Interviewer: The starting design is a 92-residue minibinder against the protein TonB from Sphingomonadaceae.

The target sequence is: MKSQHLKTLACLSLFGTWPAMAQNTSPFGEAIKDYGGATLLTPRWLSVADYPRKALEGEISGRVVVAFDINAKGRVENCEVKSSSGHKALDVVPCRSLERKARFASPTDDAGTPQTTGGVVSVDFWIPE

The binder starts as: MSPEERLASLMDELADIAKSFSERPVDEAEEQLLLAMMYAIRELGRKNPDISKTKDYVRDAIEKLKDADLDNAEDIREVFEELLDALDAVQQ

Predicted starting complex, target first:
């Protein structure tokens, strides 16, 4: 017996089954981003590739806050975890990824000389359904 | 090699491919490819993995690979195709 109730309108609006999770969201939530006046040149310095395999398989999530220096060449240095997620595997990721992959245009003084600055970011690691 | 051992070896190859992207920033197409790969890895890591769902994630990765401009795309596609075959084998 097929149920053709008006109460199934929500099911009809979903177009049946989703294709193989092509619609799934990123495992990273929106981060708090403060780059101290520097301009980020590498928008995906953090990507799905940075989610640790063991944390992904164990469905481990959390929020990490890091603070760091941005030197005059636009590279991250002296990155420190300011707030732990409670999981070391997640905690190491933002600093590592920033130091390896983030590139900035550092702010300049009145003479046009690039200056050092500091940044703070918050990264939410979460496992989409 | 047993079907389960072959599947495990291919999953290790899949994880290595995903990890190789961690050395540099990725573009939007590469991120979408990685997302499909992540869901496949996560699904097979569960206690009772849904093999059909895993195959769907791998097929999605094959589609996303077409949009990524990768020098090694054909090698990656071959791993995805072998993974589908291994997943078929463990279903039967």
């Amino acid at each position: 017996m097929k149920s053709q109730h008006l109460k199934t309108l929500a099911c009809l609006s979903l177009f049946g089954t989703w294709p193989a999770m092509a619609q799934n969201t990123s495992p990273f939530g929106e981060a708090i981003k403060d780059y101290g006046g520097a301009t980020l040149l590498t928008p995906r310095w953090l990507s799905v590739a940075d989610y640790p395999r063991k944390a992904l398989e164990g469905e481990i999530s959390g929020r990490v806050v890091v603070a760091f220096d941005i030197n005059a060449k636009g590279r991250v240095e002296n990155c420190e975890v300011k707030s732990s997620s409670g999981h070391k595997a997640l905690d190491v990721v933002p600093c590592r990824s920033l130091e390896r992959k983030a590139r900035f245009a550092s702010p300049t003084d009145d003479a046009g000389t690039p200056q050092t600055t500091g940044g703070v970011v918050s990264v939410d690691f979460w496992i989409p359904e | 090699m047993s079907p389960e051992e072959r599947l495990a070896s291919l999953m290790d190859e899949l994880a290595d491919i995903a990890k190789s992207f961690s050395e540099r920033p990725v573009d939007e197409a590469e991120e979408q490819l990685l997302l499909a790969m992540m869901y496949a890895i996560r699904e097979l890591g569960r206690k009772n993995p849904d093999i059909s769902k895993t195959k769907d994630y791998v097929r999605d990765a094959i589609e996303k690979l077409k949009d990524a401009d990768l020098d090694n795309a054909e090698d990656i596609r071959e791993v995805f195709e072998e993974l589908l075959d291994a997943l078929d084998a463990v279903q039967q």

How does it sit?

Designer: All structures and outcomes here are computed, so each statement about binding is a prediction from a modeled interface, not a measurement. The binder mainly uses its first two helices. Helix 1 runs past the target's R53, A49 and K101, while helix 2 covers the target's hydrophobic V48, L56 and I127. Salt bridges surround this patch.

Interviewer: What happens with the binder change L34->H?

Designer: L34, in helix 2, rests against the target's V48 and A49. The change is predicted to be severely damaging. The variant has no reliable placement on the target, probably because polar histidine suits this greasy surface poorly.

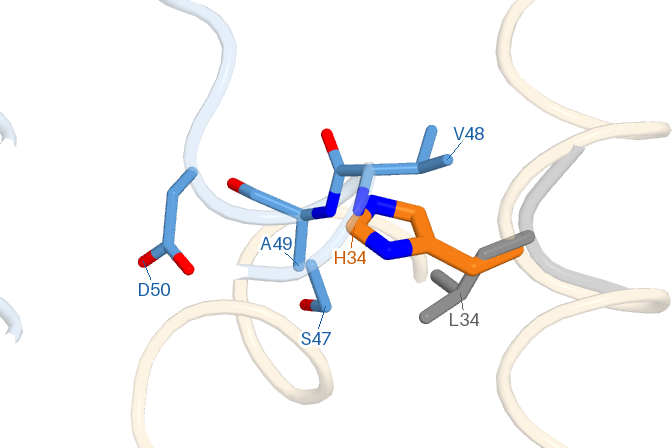
L34->H laid onto the parent's pose by target S47, V48, A49 and D50, with the old side chain gray, the new one orange and target residues blue. Dashes in these pictures mark polar contacts in a single prediction; the text follows the consensus of the predictions, so the two can differ.

Interviewer: And E28->Q?

Designer: The binder's E28, early in helix 2, forms a salt bridge with the target's R44. Predicted binding is reduced. Glutamine only grazes target N24 and R44, and binder E31 loses its hydrogen bond to the target's V48 backbone. The charge seems to help anchor this end of the helix.

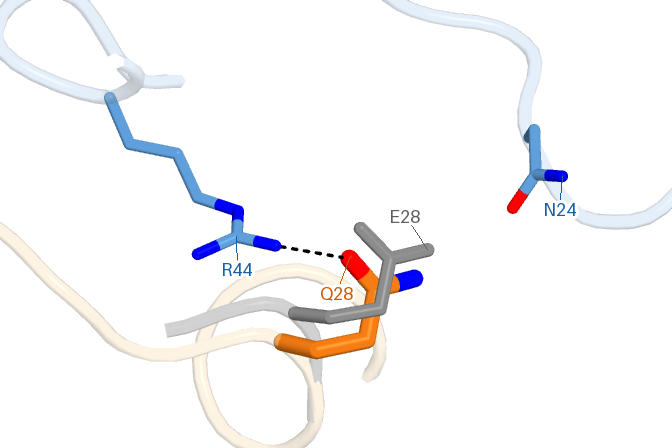
E28->Q with target N24 and R44.

Interviewer: What about P25->E, E31->F, D56->T and D60->E together?

Designer: The binder's loop residue P25 leans on target K101. Its E31 meets target R44, S47 and V48, hydrogen bonding to the V48 backbone. In binder helix 3, D56 has no lasting contact and D60 skims target M21 and A22. This variant is far inferior by the score, with no dependable pose. Phenylalanine cannot make E31's hydrogen bond, a plausible cause, but the changes cannot be separated.

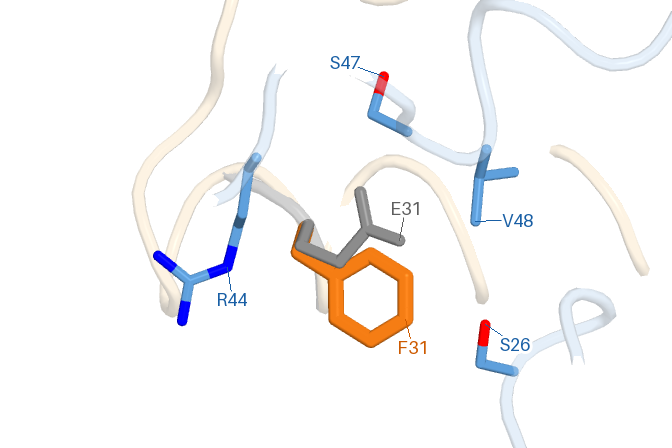
E31->F laid onto the parent's pose by target S26, R44, S47 and V48.

Interviewer: How does F80->L fare?

Designer: F80, in binder helix 4, makes no consistent contact with the target. Predicted affinity increases, and this variant becomes the parent sequence. Leucine makes none either, and binder Y39 loses touch with target N24. The contacts do not explain the gain.

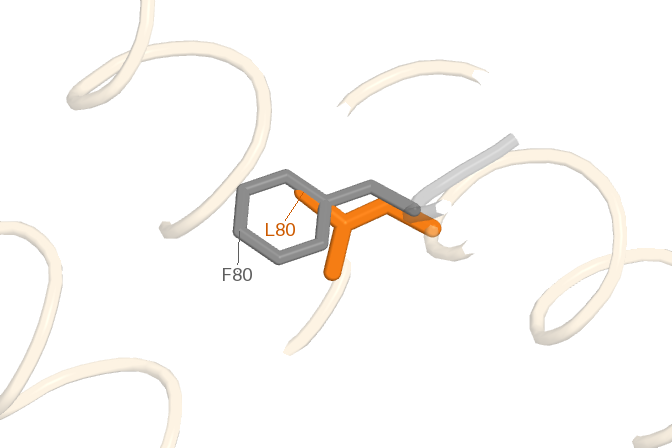
F80->L, with no target residue near enough to draw.

Interviewer: What does S22->N do?

Designer: The binder's S22, in helix 1, nestles against target A49 and makes a backbone hydrogen bond with target K101. Predicted affinity decreases sharply. Asparagine still meets A49, but the hydrogen bond is gone. The larger side chain may not fit this close approach.

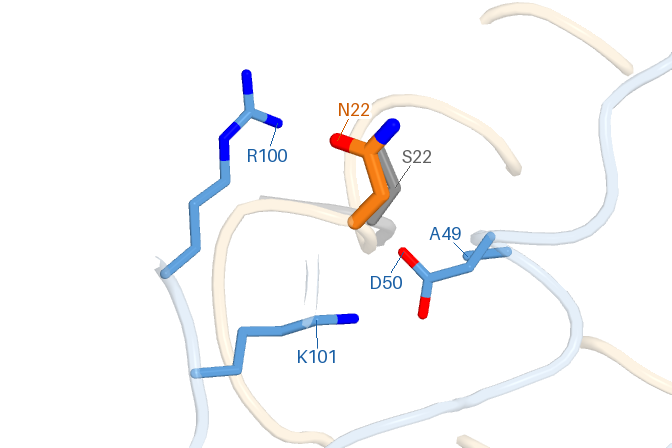
S22->N with target A49, D50, R100 and K101.

Interviewer: And R42->S?

Designer: R42, in binder helix 2, lies along the target's L56 and I127 and hydrogen bonds to the backbone of target P128. Predicted binding is greatly reduced, and no convincing pose emerges. Serine is presumably too short to replace either arginine's nonpolar stem or its hydrogen-bonding tip.

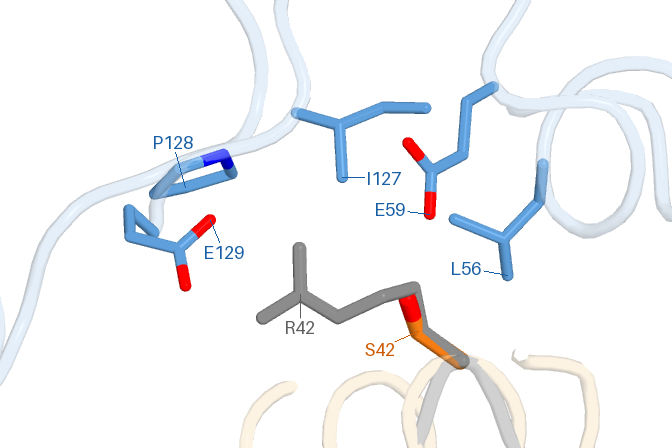
R42->S laid onto the parent's pose by target L56, E59, I127, P128 and E129.

Interviewer: What about A18->F?

Designer: A18, in binder helix 1, only brushes target A49. The variant is superior by the score and becomes the parent sequence. Phenylalanine settles against the target's V48 and A49, likely covering hydrophobic surface that alanine cannot reach.

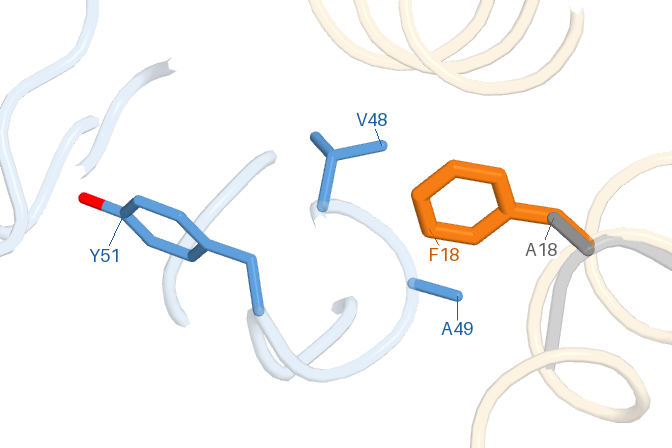
A18->F with target V48, A49 and Y51.

Interviewer: And its neighbor, with K19->E?

Designer: The binder's K19 has no persistent partner on the target. The change is predicted to be tolerated, with no clear gain, so the parent sequence stays. Glutamate makes only glancing contact with target A49 and R53, apparently too peripheral for the reversed charge to matter.

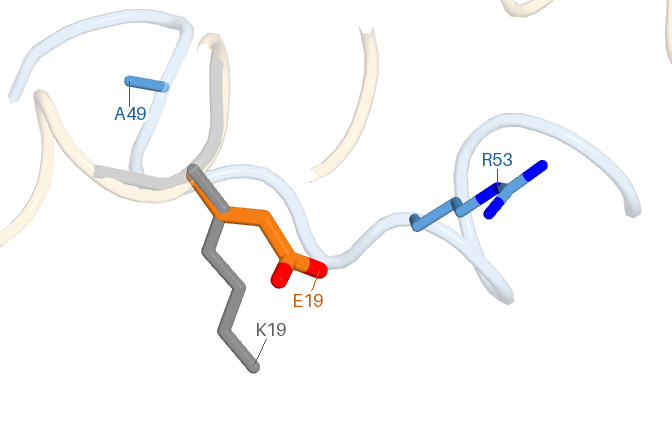
K19->E with target A49 and R53.

Interviewer: What comes of G45->A?

Designer: G45, at the end of binder helix 2, lightly touches target E57. Predicted binding is essentially unchanged, and glycine stays. Alanine sits more fully against E57, but a methyl group beside a charged residue probably adds little.

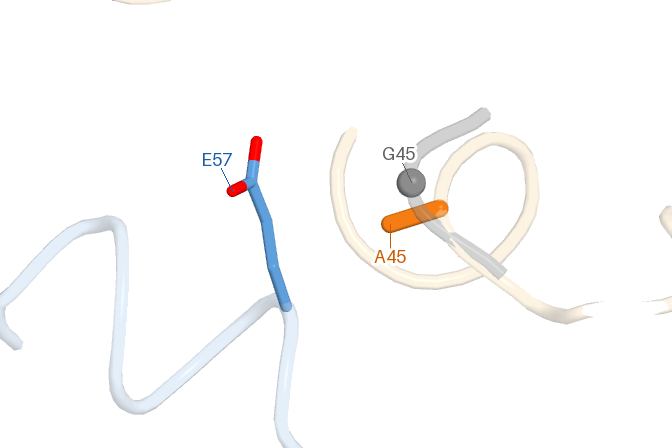
G45->A with target E57.

Interviewer: How about S22->F, E23->D, V26->S and R46->M?

Designer: Binder S22 now touches target A49 and D50, with its backbone bond to K101, while binder E23 skims target R100 and K101. In the binder's loops, V26 makes a backbone hydrogen bond with target R44, and R46 forms salt bridges with target E59 and E129. The combination is predicted to be highly damaging and yields no trustworthy pose. Crowding at position 22 and the lost charge at 46 are both plausible causes, but neither is isolated.

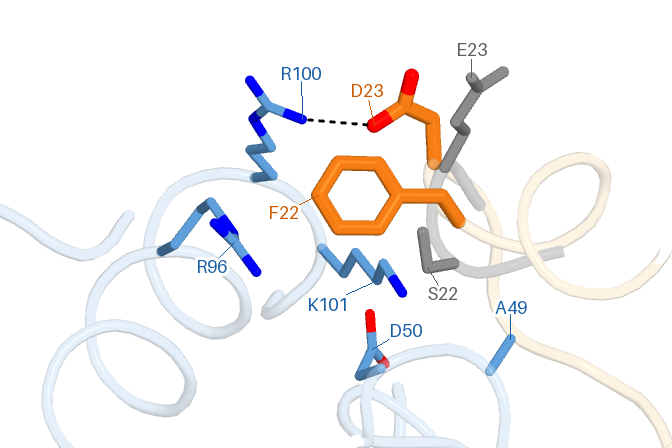
S22->F and E23->D with target A49, D50, R96, R100 and K101.

Interviewer: What does I41->W do?

Designer: In the parent sequence, helix 2's I41 just grazes target R53 and E57. Predicted affinity decreases steeply. Tryptophan presses against both, and binder V26 rests against target R44 but loses its backbone bond there. Binder F18 also parts from target V48, and binder S22 from target D50. The big ring seems to lever the binder out of position.

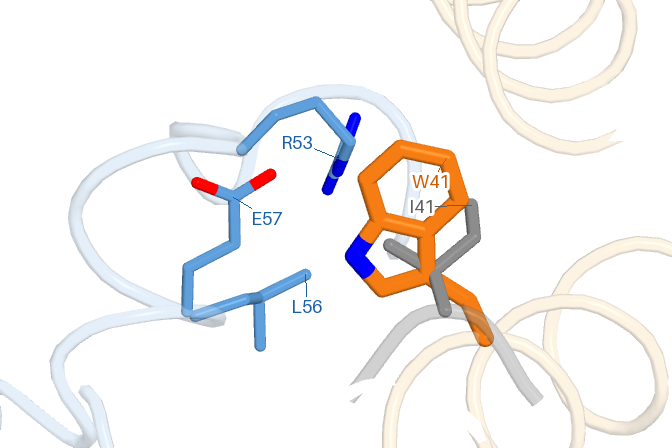
I41->W with target R53, L56 and E57.

Interviewer: And S22->K?

Designer: Again the binder's serine starts against target A49 and D50, bonded through the backbone to K101. The variant is far inferior by the score. Lysine keeps A49 and that bond, but loses D50 and brings a positive charge near target R96. Binder E23 gains a salt bridge with target R100, and binder L35 reaches target P27, without compensating. Repulsion may contribute, though the result with neutral asparagine suggests size matters too.

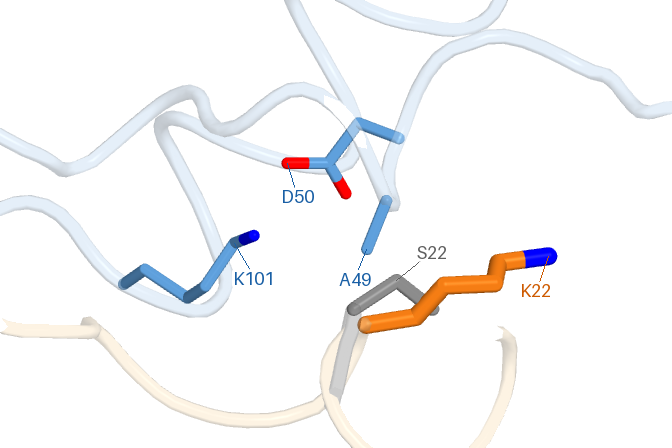
S22->K with target A49, D50 and K101.

Interviewer: What about Q32->D, A36->P, Y39->L and V79->F?

Designer: The binder's Q32 and A36 in helix 2, and V79 in helix 4, have no regular target contacts. Its Y39 brushes target T25, I127 and P128. Together the changes are predicted to be advantageous, and all enter the parent sequence. L39 skims I127 and P128, while the other three remain without stable contacts. The pose shifts: binder R42 gains a salt bridge with target E59, as binder L35 leaves target V48 and binder M38 leaves target P27. The repositioning may explain the gain, but no single change can be credited.

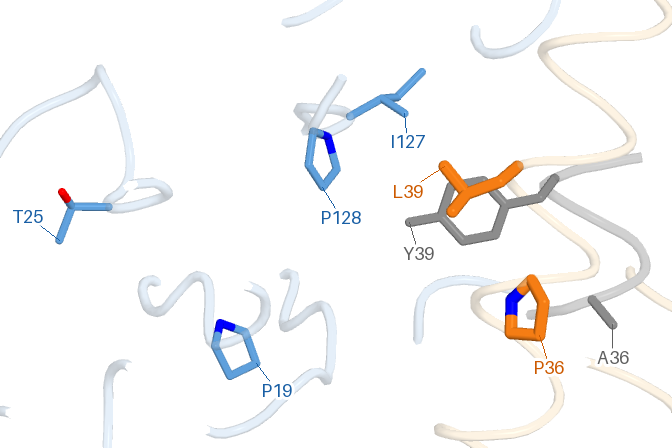
Y39->L and A36->P with target P19, T25, I127 and P128.

Interviewer: How does M38->I fare?

Designer: M38, midway along binder helix 2, lies against target V48 and L56. Predicted binding is reduced by a wide margin. Isoleucine keeps both and adds target Y51 and I127, while binder I41 reaches target L56 and binder R42 bonds to the I127 backbone. However, binder F18 loses L56, binder E31 loses its V48 hydrogen bond, and R42 loses its salt bridge with target E59. The stiffer, branched side chain probably forces a poorer fit than flexible methionine allows.

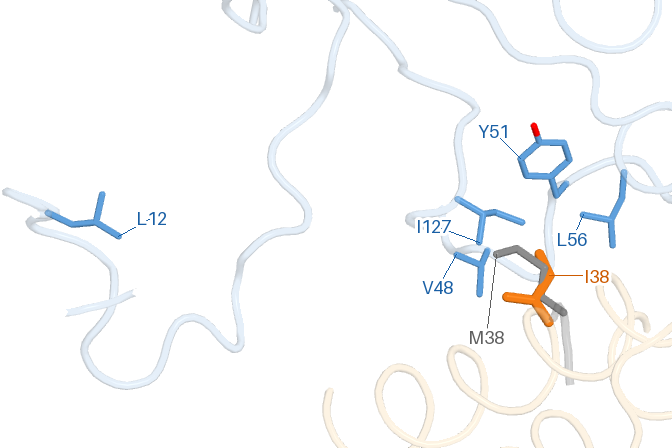
M38->I with target L12, V48, Y51, L56 and I127.

Interviewer: And F18->M?

Designer: The binder's F18 now spans target V48, A49 and L56. Predicted affinity decreases. Methionine holds only V48, and the salt bridge between binder R42 and target E59 disappears. A broad, flat ring seems to cover this patch better than a slender chain.

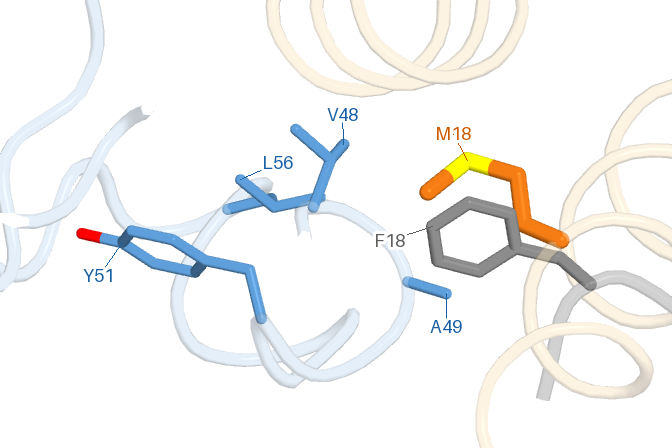
F18->M with target V48, A49, Y51 and L56.

Interviewer: What happens with D12->Y, F18->W, E28->K and E31->V?

Designer: Binder D12 forms a salt bridge with target R53, and F18 covers the same hydrophobic patch. Binder E28 now only grazes target R44, while E31 meets target S47 and V48 and bonds to the V48 backbone. The set is predicted to be very damaging, with no credible pose. It removes favorable polar groups, puts a positive charge near R44 and enlarges the ring, so the cause is unresolved.

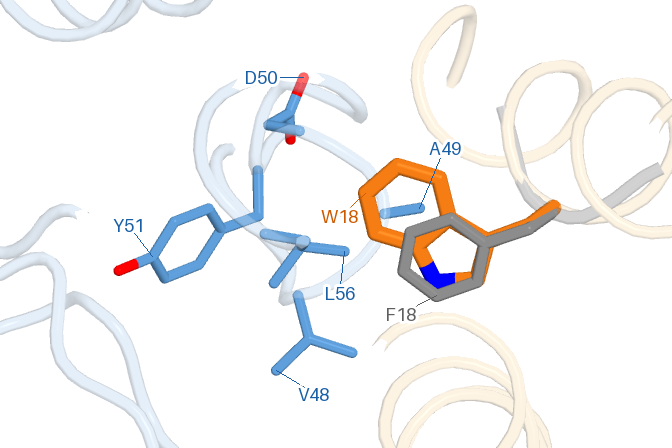
F18->W laid onto the parent's pose by target V48, A49, D50, Y51 and L56.

Interviewer: Which design comes out best overall?

Designer: The one carrying A18->F, Q32->D, A36->P, Y39->L, V79->F and F80->L. It is far superior to the start by the score, and its interface is predicted with confidence.

Its sequence is: MSPEERLASLMDELADIFKSFSERPVDEAEEDLLLPMMLAIRELGRKNPDISKTKDYVRDAIEKLKDADLDNAEDIREFLEELLDALDAVQQ

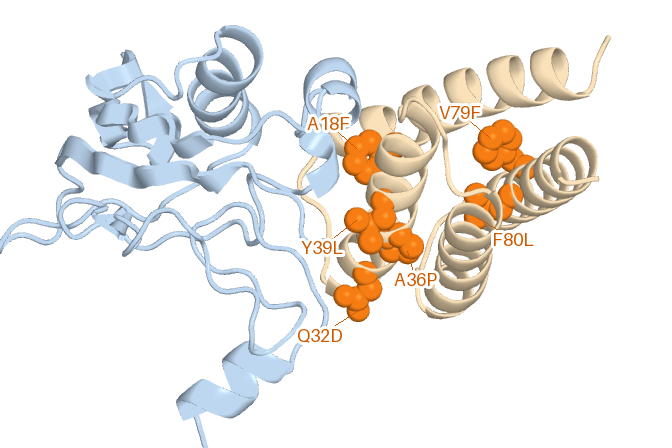
The whole final complex, with the target pale blue, the binder pale orange and side chains that differ from the start as orange spheres.

Interviewer: So what does this target want from a binder?

Designer: The predictions favor hydrophobic cover for the target's V48, A49 and L56, supplied by the binder's phenylalanine at 18, leucine at 34 and flexible methionine at 38. They favor a small serine at binder position 22, close to target A49, D50 and K101, and a long arginine at 42, reaching target E59, I127 and P128.

Around that core, they favor an acid at binder position 28, near target R44. The best model also pairs binder D12 with target R53, binder R46 with target E59, and binder E31 with the target's V48 backbone, though none of these is changed alone. Binder positions 19 and 45 appear more forgiving.

The things to avoid, by these predictions, are bulk at binder positions 22 and 41, histidine at 34, a branched isoleucine at 38 and a short side chain at 42. Extra contacts at one position do not seem to pay when they cost the binder its fit elsewhere.